The surface that this minibinder covers on bacterial large ribosomal subunit protein uL24 is built mostly from loops. It offers a small hydrophobic patch, exposed backbone and several positively charged side chains, which the 66-residue binder meets with two helices.

Target: MAARIRKGDRVVVIAGASKGREGEVLRVLPAENKAVVSGVAVAKRHTKARGMGEQGGIIQKEMPVHLSNIALIDPETKKPTRVGFRVLEDGRKVRVARKSDSVIDG

Starting binder: SEEERLGLLWDAAEAEGDRIVGDNEDAQEEVYDAAIEALMQVDTVRELRREYRRIIREFRRRYGNQ

Backbone model:
């Protein structure tokens, strides 16, 4: 399961508050089983004002989402797909989109 | 959390669908596609469980009843 989603993958959120949103995986947090996805689960944070007349501001930051709640988007079909693996003749594994059998590269 | 429960439900649903249809890859993907469509249409765990049970019942009848 941990190898299914990697940085650079295009994914869609299939459950939770951000369901239906698509984005590119910015990073994966394997210890938490989560990923940060561009434009997904964006939270607004107030930066602290400083005591020297500087005003605080609002920034937007993508919050991590659980890997089980996202699915990789097959670039050929544009639909959510499961990730499969193809073993090459030399024993190396590559990721493929199960629906189209397309090799997935990050 | 509710999002974690949804993820676990989805993981279980995917495994059950594969088991019902066995080694038939086309059927496995058909179940997956139906489940994804249902997930995208509902917003609550209750609704998702209802839709998932409907889908599994239909595929169990089609492939698992013999």
């Amino acid at each position: 399961m941990a190898a299914r989603i990697r940085k650079g993958d295009r994914v869609v959120v299939i459950a939770g508050a951000s369901k239906g949103r698509e984005g590119e995986v910015l990073r994966v947090l394997p210890a938490e089983n989560k990923a940060v996805v561009s434009g997904v689960a964006v939270a607004k944070r107030h930066t602290k004002a400083r005591g020297m007349g500087e005003q605080g501001g609002i920034i937007q930051k993508e919050m991590p989402v659980h890997l089980s709640n996202i699915a990789l988007i097959d670039p050929e079909t544009k639909k959510p797909t499961r990730v499969g693996f193809r073993v090459l003749e030399d024993g190396r594994k590559v990721r493929v989109a199960r629906k189209s059998d397309s090799v997935i590269d990050g | 959390s509710e999002e974690e429960r949804l993820g676990l439900l989805w993981d279980a649903a995917e495994a059950e669908g594969d088991r019902i249809v066995g080694d038939n890859e086309d059927a496995q993907e058909e179940v997956y596609d139906a489940a994804i469509e249902a997930l995208m249409q509902v917003d609550t765990v209750r609704e998702l469980r209802r839709e998932y049970r409907r889908i599994i019942r239909e595929f169990r009848r089609r492939y698992g009843n013999q």

Nothing here is measured in a laboratory: all structures and effects on binding come from a model. Each mutant is made from the current lead, initially the starting binder, and compared with it. Residues belong to the binder unless marked as the target's.

## Mutant 1: E3I+Q28M+I36K

Glu3 hydrogen-bonds to target Ala17 and Asn69, and Gln28 to target Arg98, while Ile36 rests on target Ile14 and Pro80. Replacing all three is predicted to impair binding severely. No reliable complex emerges; a charge on the hydrophobic patch is one plausible cause.

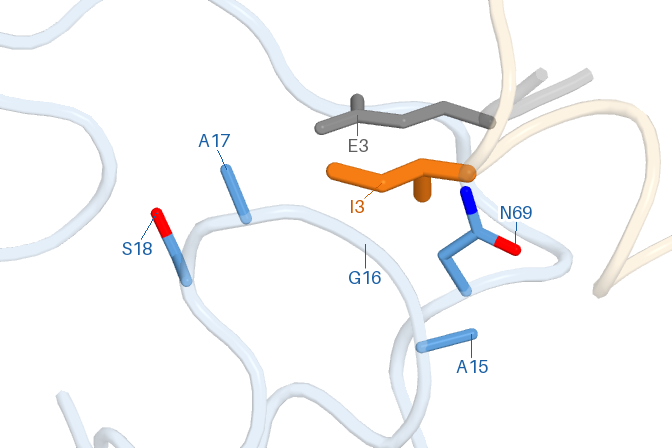
E3I, overlaid on the starting pose near target Gly16, Ala17 and Asn69, with the old side chain gray, the new orange and target residues blue. Dashes in these pictures mark polar contacts in a single prediction; only those that persist from model to model count as bonds in the text.

## Mutant 2: L39I

Leu39, in the second helix, makes a backbone hydrogen bond to target Lys19. Predicted binding is essentially unchanged, and the replacement is not kept. Isoleucine preserves that bond and adds packing against target Ile14, without evident benefit.

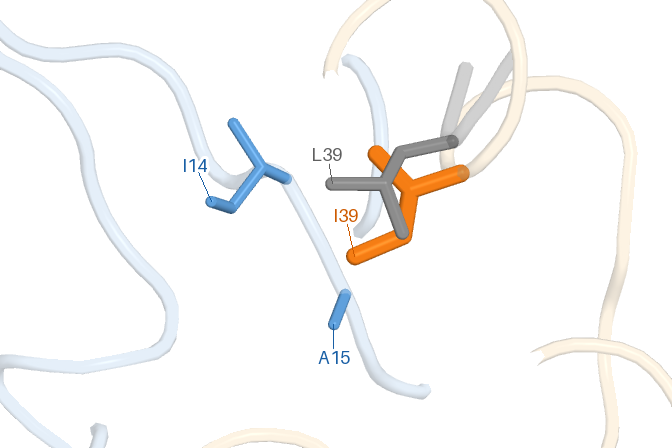
L39I beside target Ile14 and Ala15.

## Mutant 3: G7T+E14K+V42Q

The backbones of Gly7 and Val42 bond to target Asn69 and Lys19 respectively, and Glu14 forms a salt bridge with target Arg82. This combination is predicted to impair binding greatly, and its placement is uncertain. Threonine may crowd the close approach that glycine allows, and lysine may repel the arginine.

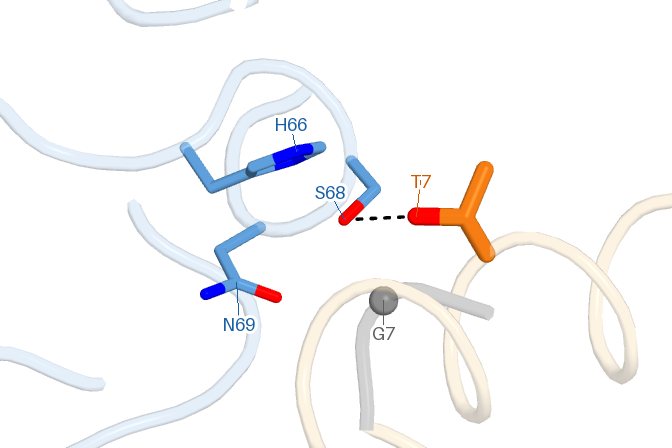
G7T near target His66, Ser68 and Asn69.

## Mutant 4: E14Y+D18A+Y32E

Glu14 and Asp18 pair with target Arg82, while Tyr32 lies against target Thr81 and Arg82. The model predicts sharply impaired binding and finds no dependable pose. Removing the arginine's charged and aromatic partners together probably costs too much.

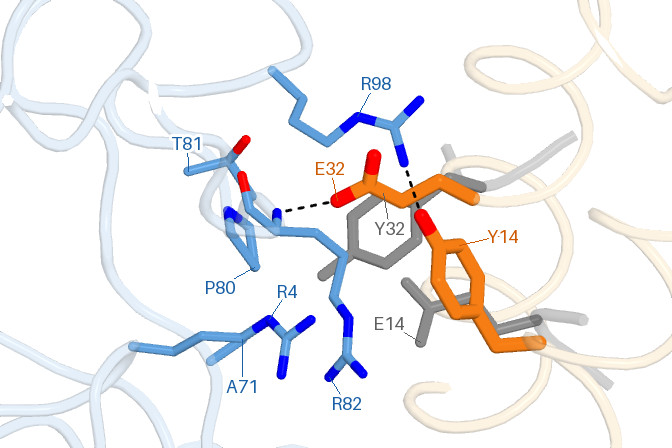
Y32E and E14Y around target Pro80, Thr81 and Arg82.

## Mutant 5: D11H+E14I+L39I

Asp11 hydrogen-bonds to target Ser68, Glu14 pairs with target Arg82, and the Leu39 backbone bonds to target Lys19. Together the replacements are predicted to improve binding, making this the current lead.

His11 packs against target Ser68 and bonds to its backbone, and Ile39 reaches target Ile14. The binder's own Ile14 only grazes target Arg82, which also loses its salt bridge to Glu29. Added packing may outweigh the lost polar contacts, though this mutant cannot apportion the credit.

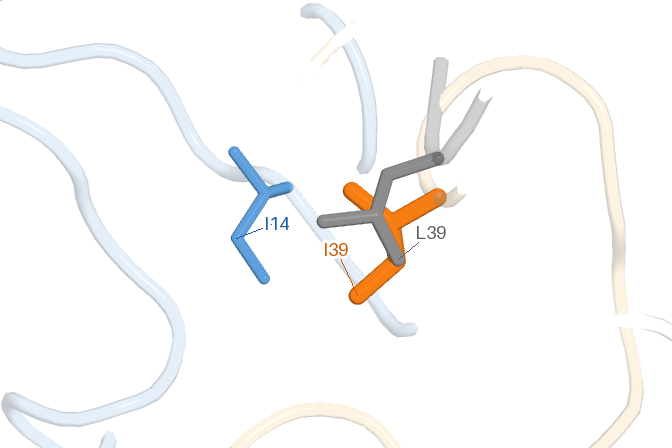
L39I next to target Ile14.

## Mutant 6: E29Y+D43W

Glu29 and Asp43 form salt bridges with target Arg98 and Lys19 respectively. Aromatic rings here are predicted to impair binding. Tyr29 leans on target Lys99 and Trp43 on target Lys19, but such packing seems a poor substitute for complementary charge.

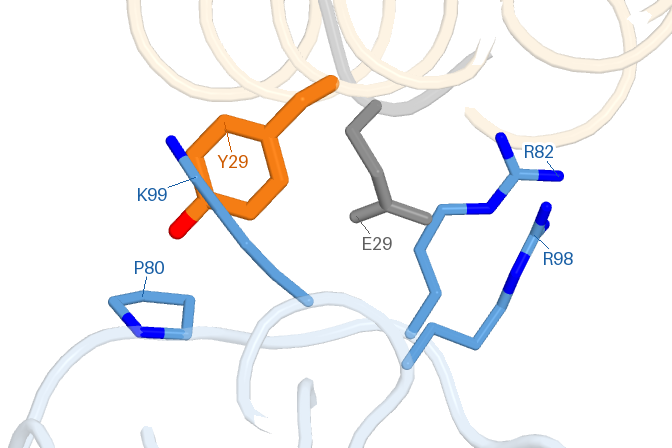
E29Y among target Arg82, Arg98 and Lys99.

## Mutant 7: E3Y

In the current lead, Glu3 lies over target Ala15 and Gly16. Tyrosine leaves predicted binding about level and is not adopted. It retains only the contact with target Gly16, suggesting that this loop offers a ring little extra.

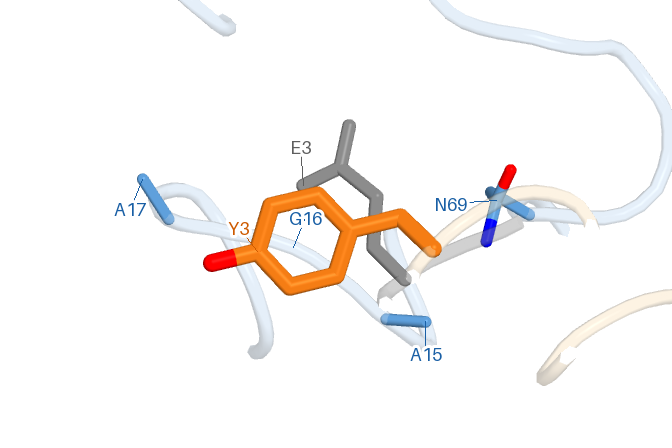
E3Y by target Ala15, Gly16 and Asn69.

## Mutant 8: Y32R

Tyr32, in the second helix, spans target Pro80, Thr81 and Arg82. This single replacement is predicted to impair binding drastically. No credible bound arrangement remains, probably because a broad packing surface gives way to a positive charge beside the target's arginine.

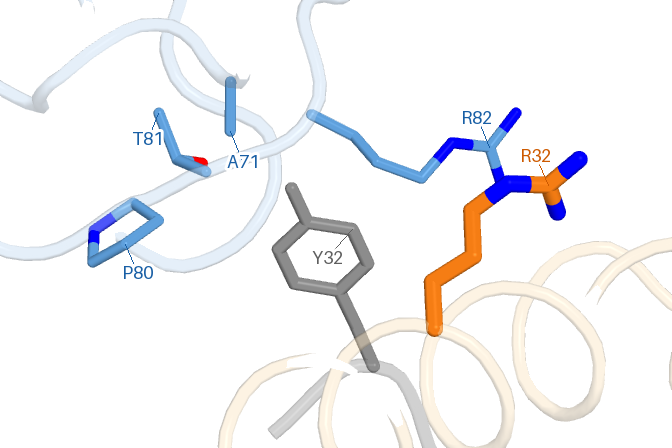
Y32R at target Pro80, Thr81 and Arg82.

## Mutant 9: E4Y+V31D

Glu4 only brushes target His66, Ser68 and Asn69, and Val31 scarcely reaches target Arg82. The prediction is for heavily impaired binding, with no trustworthy pose. Such faint contacts do not explain it; aspartate might destabilize the second helix.

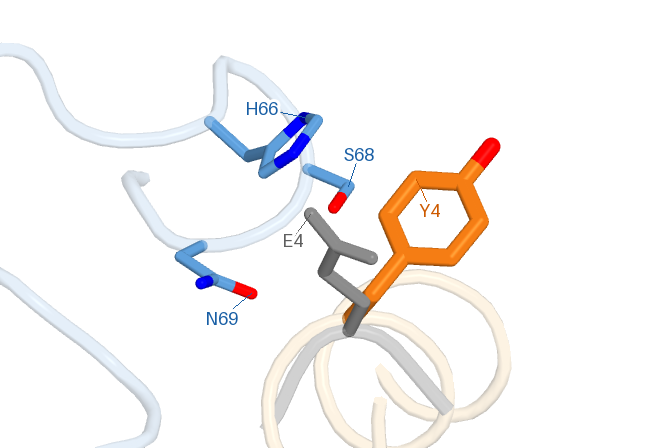
E4Y near target His66, Ser68 and Asn69.

## Mutant 10: I39L

Ile39 touches target Ile14 and bonds through its backbone to target Lys19. Returning to leucine is predicted to impair binding. Both contacts persist, so they do not account for the difference. Since the opposite swap is neutral in mutant 2, isoleucine's advantage apparently depends on the accompanying replacements.

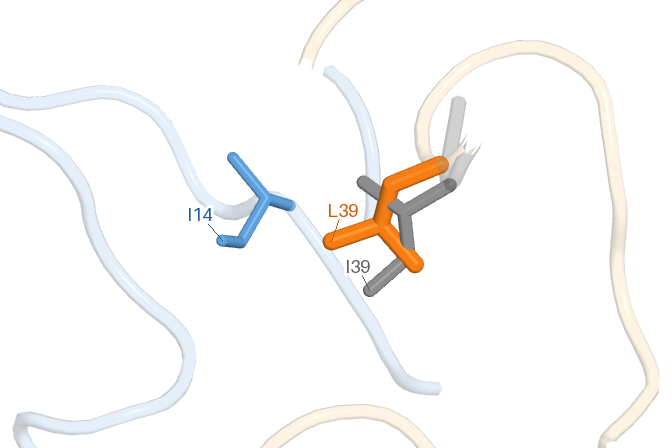
I39L against target Ile14.

## Mutant 11: W10Y+Q41A

Trp10 sits on target Ile14, whereas Gln41 hardly meets target Lys19. The pair is predicted to improve binding and is carried forward. Tyr10 still covers target Ile14, which Ile36 now contacts again, and Ala41 stays marginal. A smaller ring may let the helices settle, or alanine may stabilize its helix.

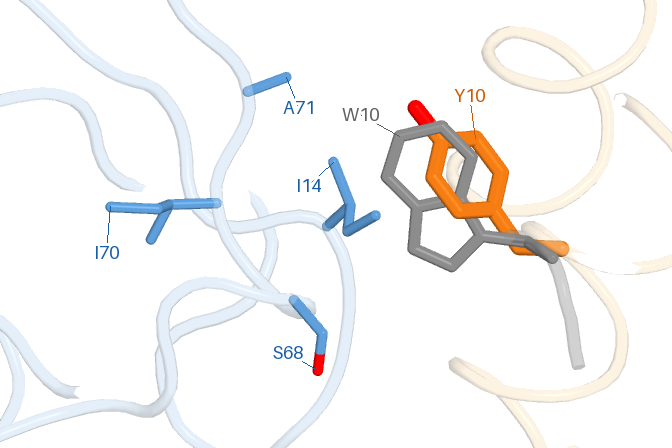
W10Y near target Ile14, Ser68 and Ala71.

## Mutant 12: Y10N

Tyr10 presses against target Ile14 from the first helix. With asparagine there, binding is predicted to improve, and this becomes the current lead.

Asn10 makes only glancing contact with target Ile14. Elsewhere, Glu4 gains packing on target His66 and Tyr32 bonds to the backbone of target Thr81, although His11 loses its hydrogen bond. The progression from tryptophan through tyrosine to asparagine suggests that less bulk here lets the rest of the interface seat better.

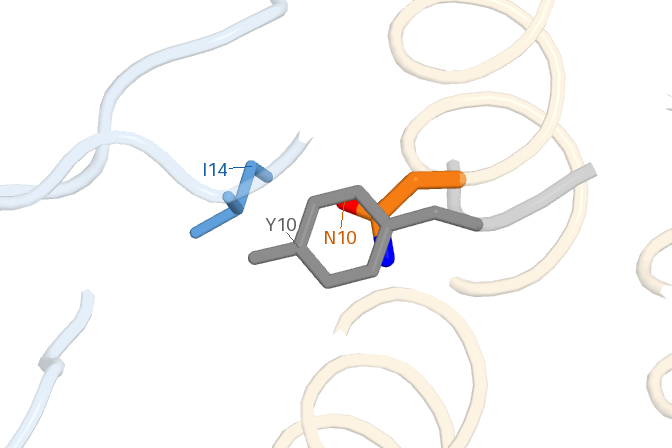
Y10N beside target Ile14.

## Mutant 13: E3L+I14V+D18E

Glu3 bonds to target Ala17 and Asn69, while binder Ile14 skims target Arg82 and Asp18 pairs with it. These replacements are predicted to impair binding. Leu3 trades hydrogen bonds for packing on target Ala15 and Asn69, Val14 makes no lasting contact, and Glu18 keeps the salt bridge. Lost polar contacts, including that of Glu29 with target Arg98, may be responsible.

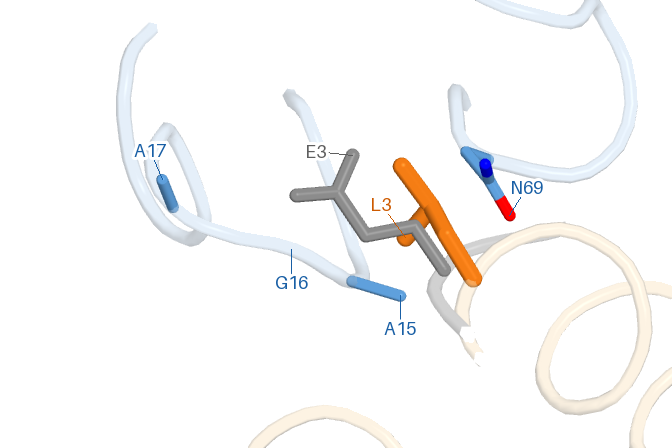
E3L by target Ala15, Ala17 and Asn69.

## Mutant 14: L8A+E30A+M40E

Leu8 lightly touches target Ser68, Glu30 has no regular target partner, and Met40 lies against target Ile14 and Lys19. Little change in binding is predicted, so the current lead stands. Glu40 loses the packing but keeps a backbone bond to target Lys19, suggesting that methionine's side chain is dispensable.

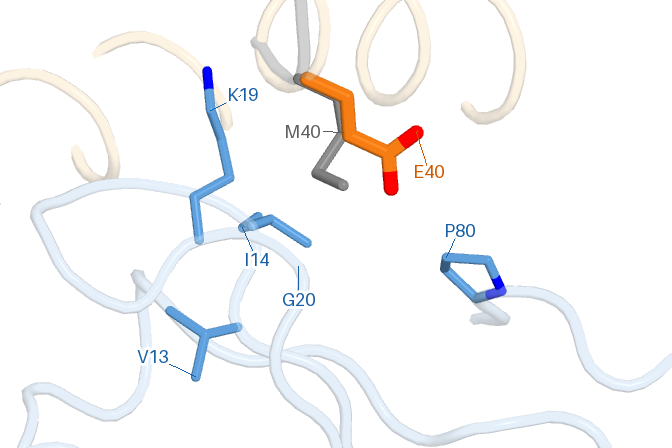
M40E near target Ile14 and Lys19.

## Mutant 15: L8Y

Leu8 sits at the rim, just reaching target Ser68. Tyrosine is predicted neither to improve nor to impair binding, and is not retained. It remains equally peripheral, which probably explains the tolerance.

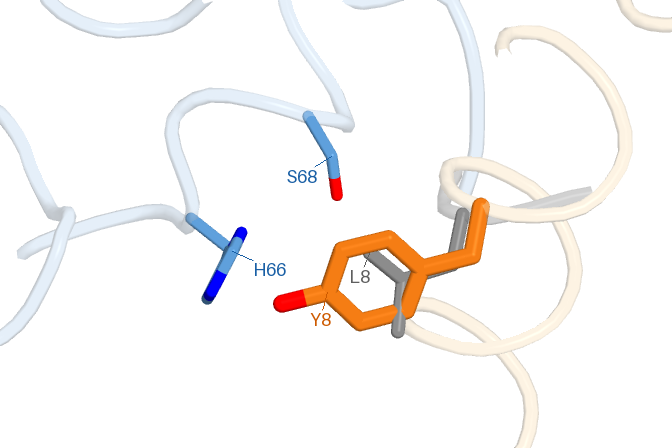
L8Y near target His66 and Ser68.

## Mutant 16: E3Q+I39Q

Glu3 hydrogen-bonds to target Ala17 and Asn69, and Ile39 covers target Ile14 and Ala15. Glutamine at both positions is predicted to impair binding strongly. Gln3 loses those bonds, while Gln39 keeps its contacts but sets a polar amide on hydrophobic surface. Either could be costly.

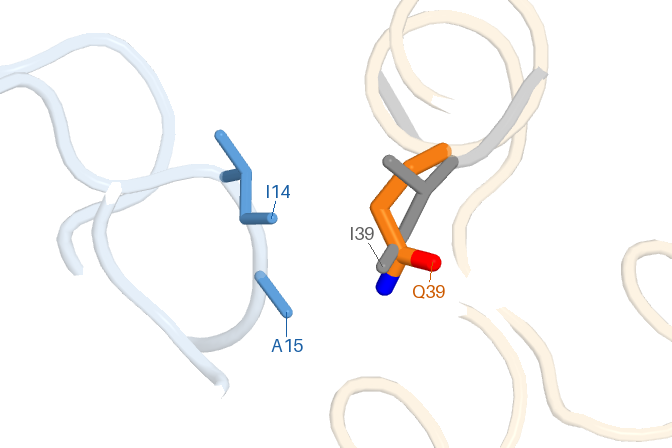
I39Q against target Ile14 and Ala15.

## Mutant 17: N10L+E25G+Q28I

Asn10 grazes target Ile14, Glu25 has no stable target contact, and Gln28 hydrogen-bonds to target Arg82 and Arg98. A large impairment of binding is predicted. Leu10 remains marginal, and Ile28 keeps only the backbone bond to target Arg82. Likely contributors are the lost bond to target Arg98 and a helix loosened by glycine.

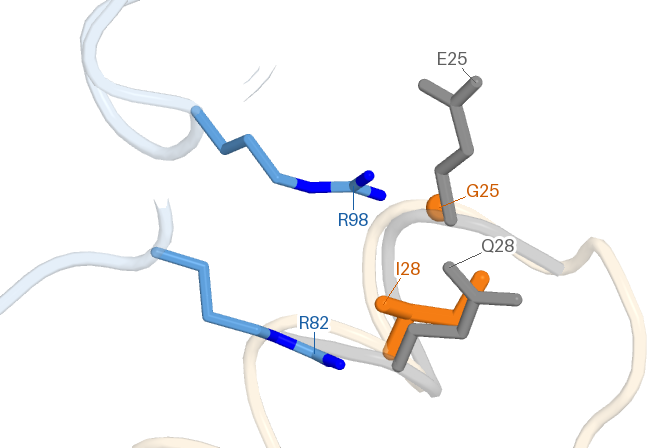
Q28I and E25G near target Arg82 and Arg98.

## What the target wants

The best design overall is mutant 12, which carries W10N+D11H+E14I+L39I+Q41A and is predicted to bind far better than the start.

Its sequence: SEEERLGLLNHAAIAEGDRIVGDNEDAQEEVYDAAIEAIMAVDTVRELRREYRRIIREFRRRYGNQ

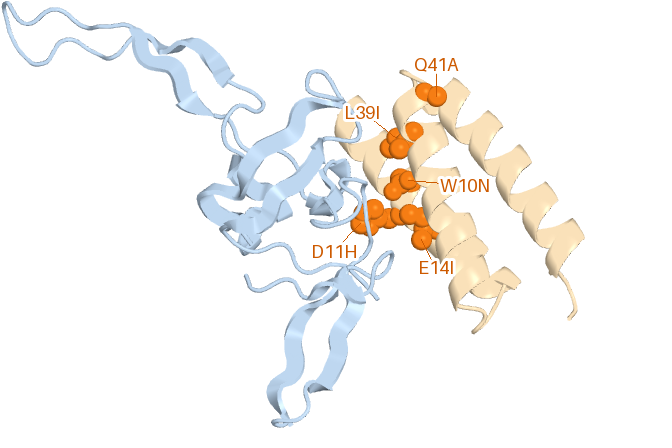
The final complex, with the target pale blue, the binder pale orange and side chains that differ from the start as orange spheres.

The predictions favor a hydrophobic center on the second helix: Tyr32 across target Pro80 to Arg82, with Ile36 and Ile39 on target Ile14. Around it they favor partners for the target's basic residues: Asp18 and Glu29 for target Arg82, Gln28 and Glu29 for target Arg98, Asp33 for target Lys99, and Asp43 for target Lys19. On the first helix, they favor a small polar residue at position 10, with Glu3 and His11 meeting the neighboring target loops.

Single replacements support the preferences at positions 10, 32 and 39; the others rest on modelled contacts or combined replacements. Positions 8, 30 and 40 appear tolerant. The predictions argue against a charge in place of Tyr32 or a bulky ring at position 10 and, less certainly, against polar side chains at 36 or 39, aromatics at 29 and 43, and residues that weaken the second helix.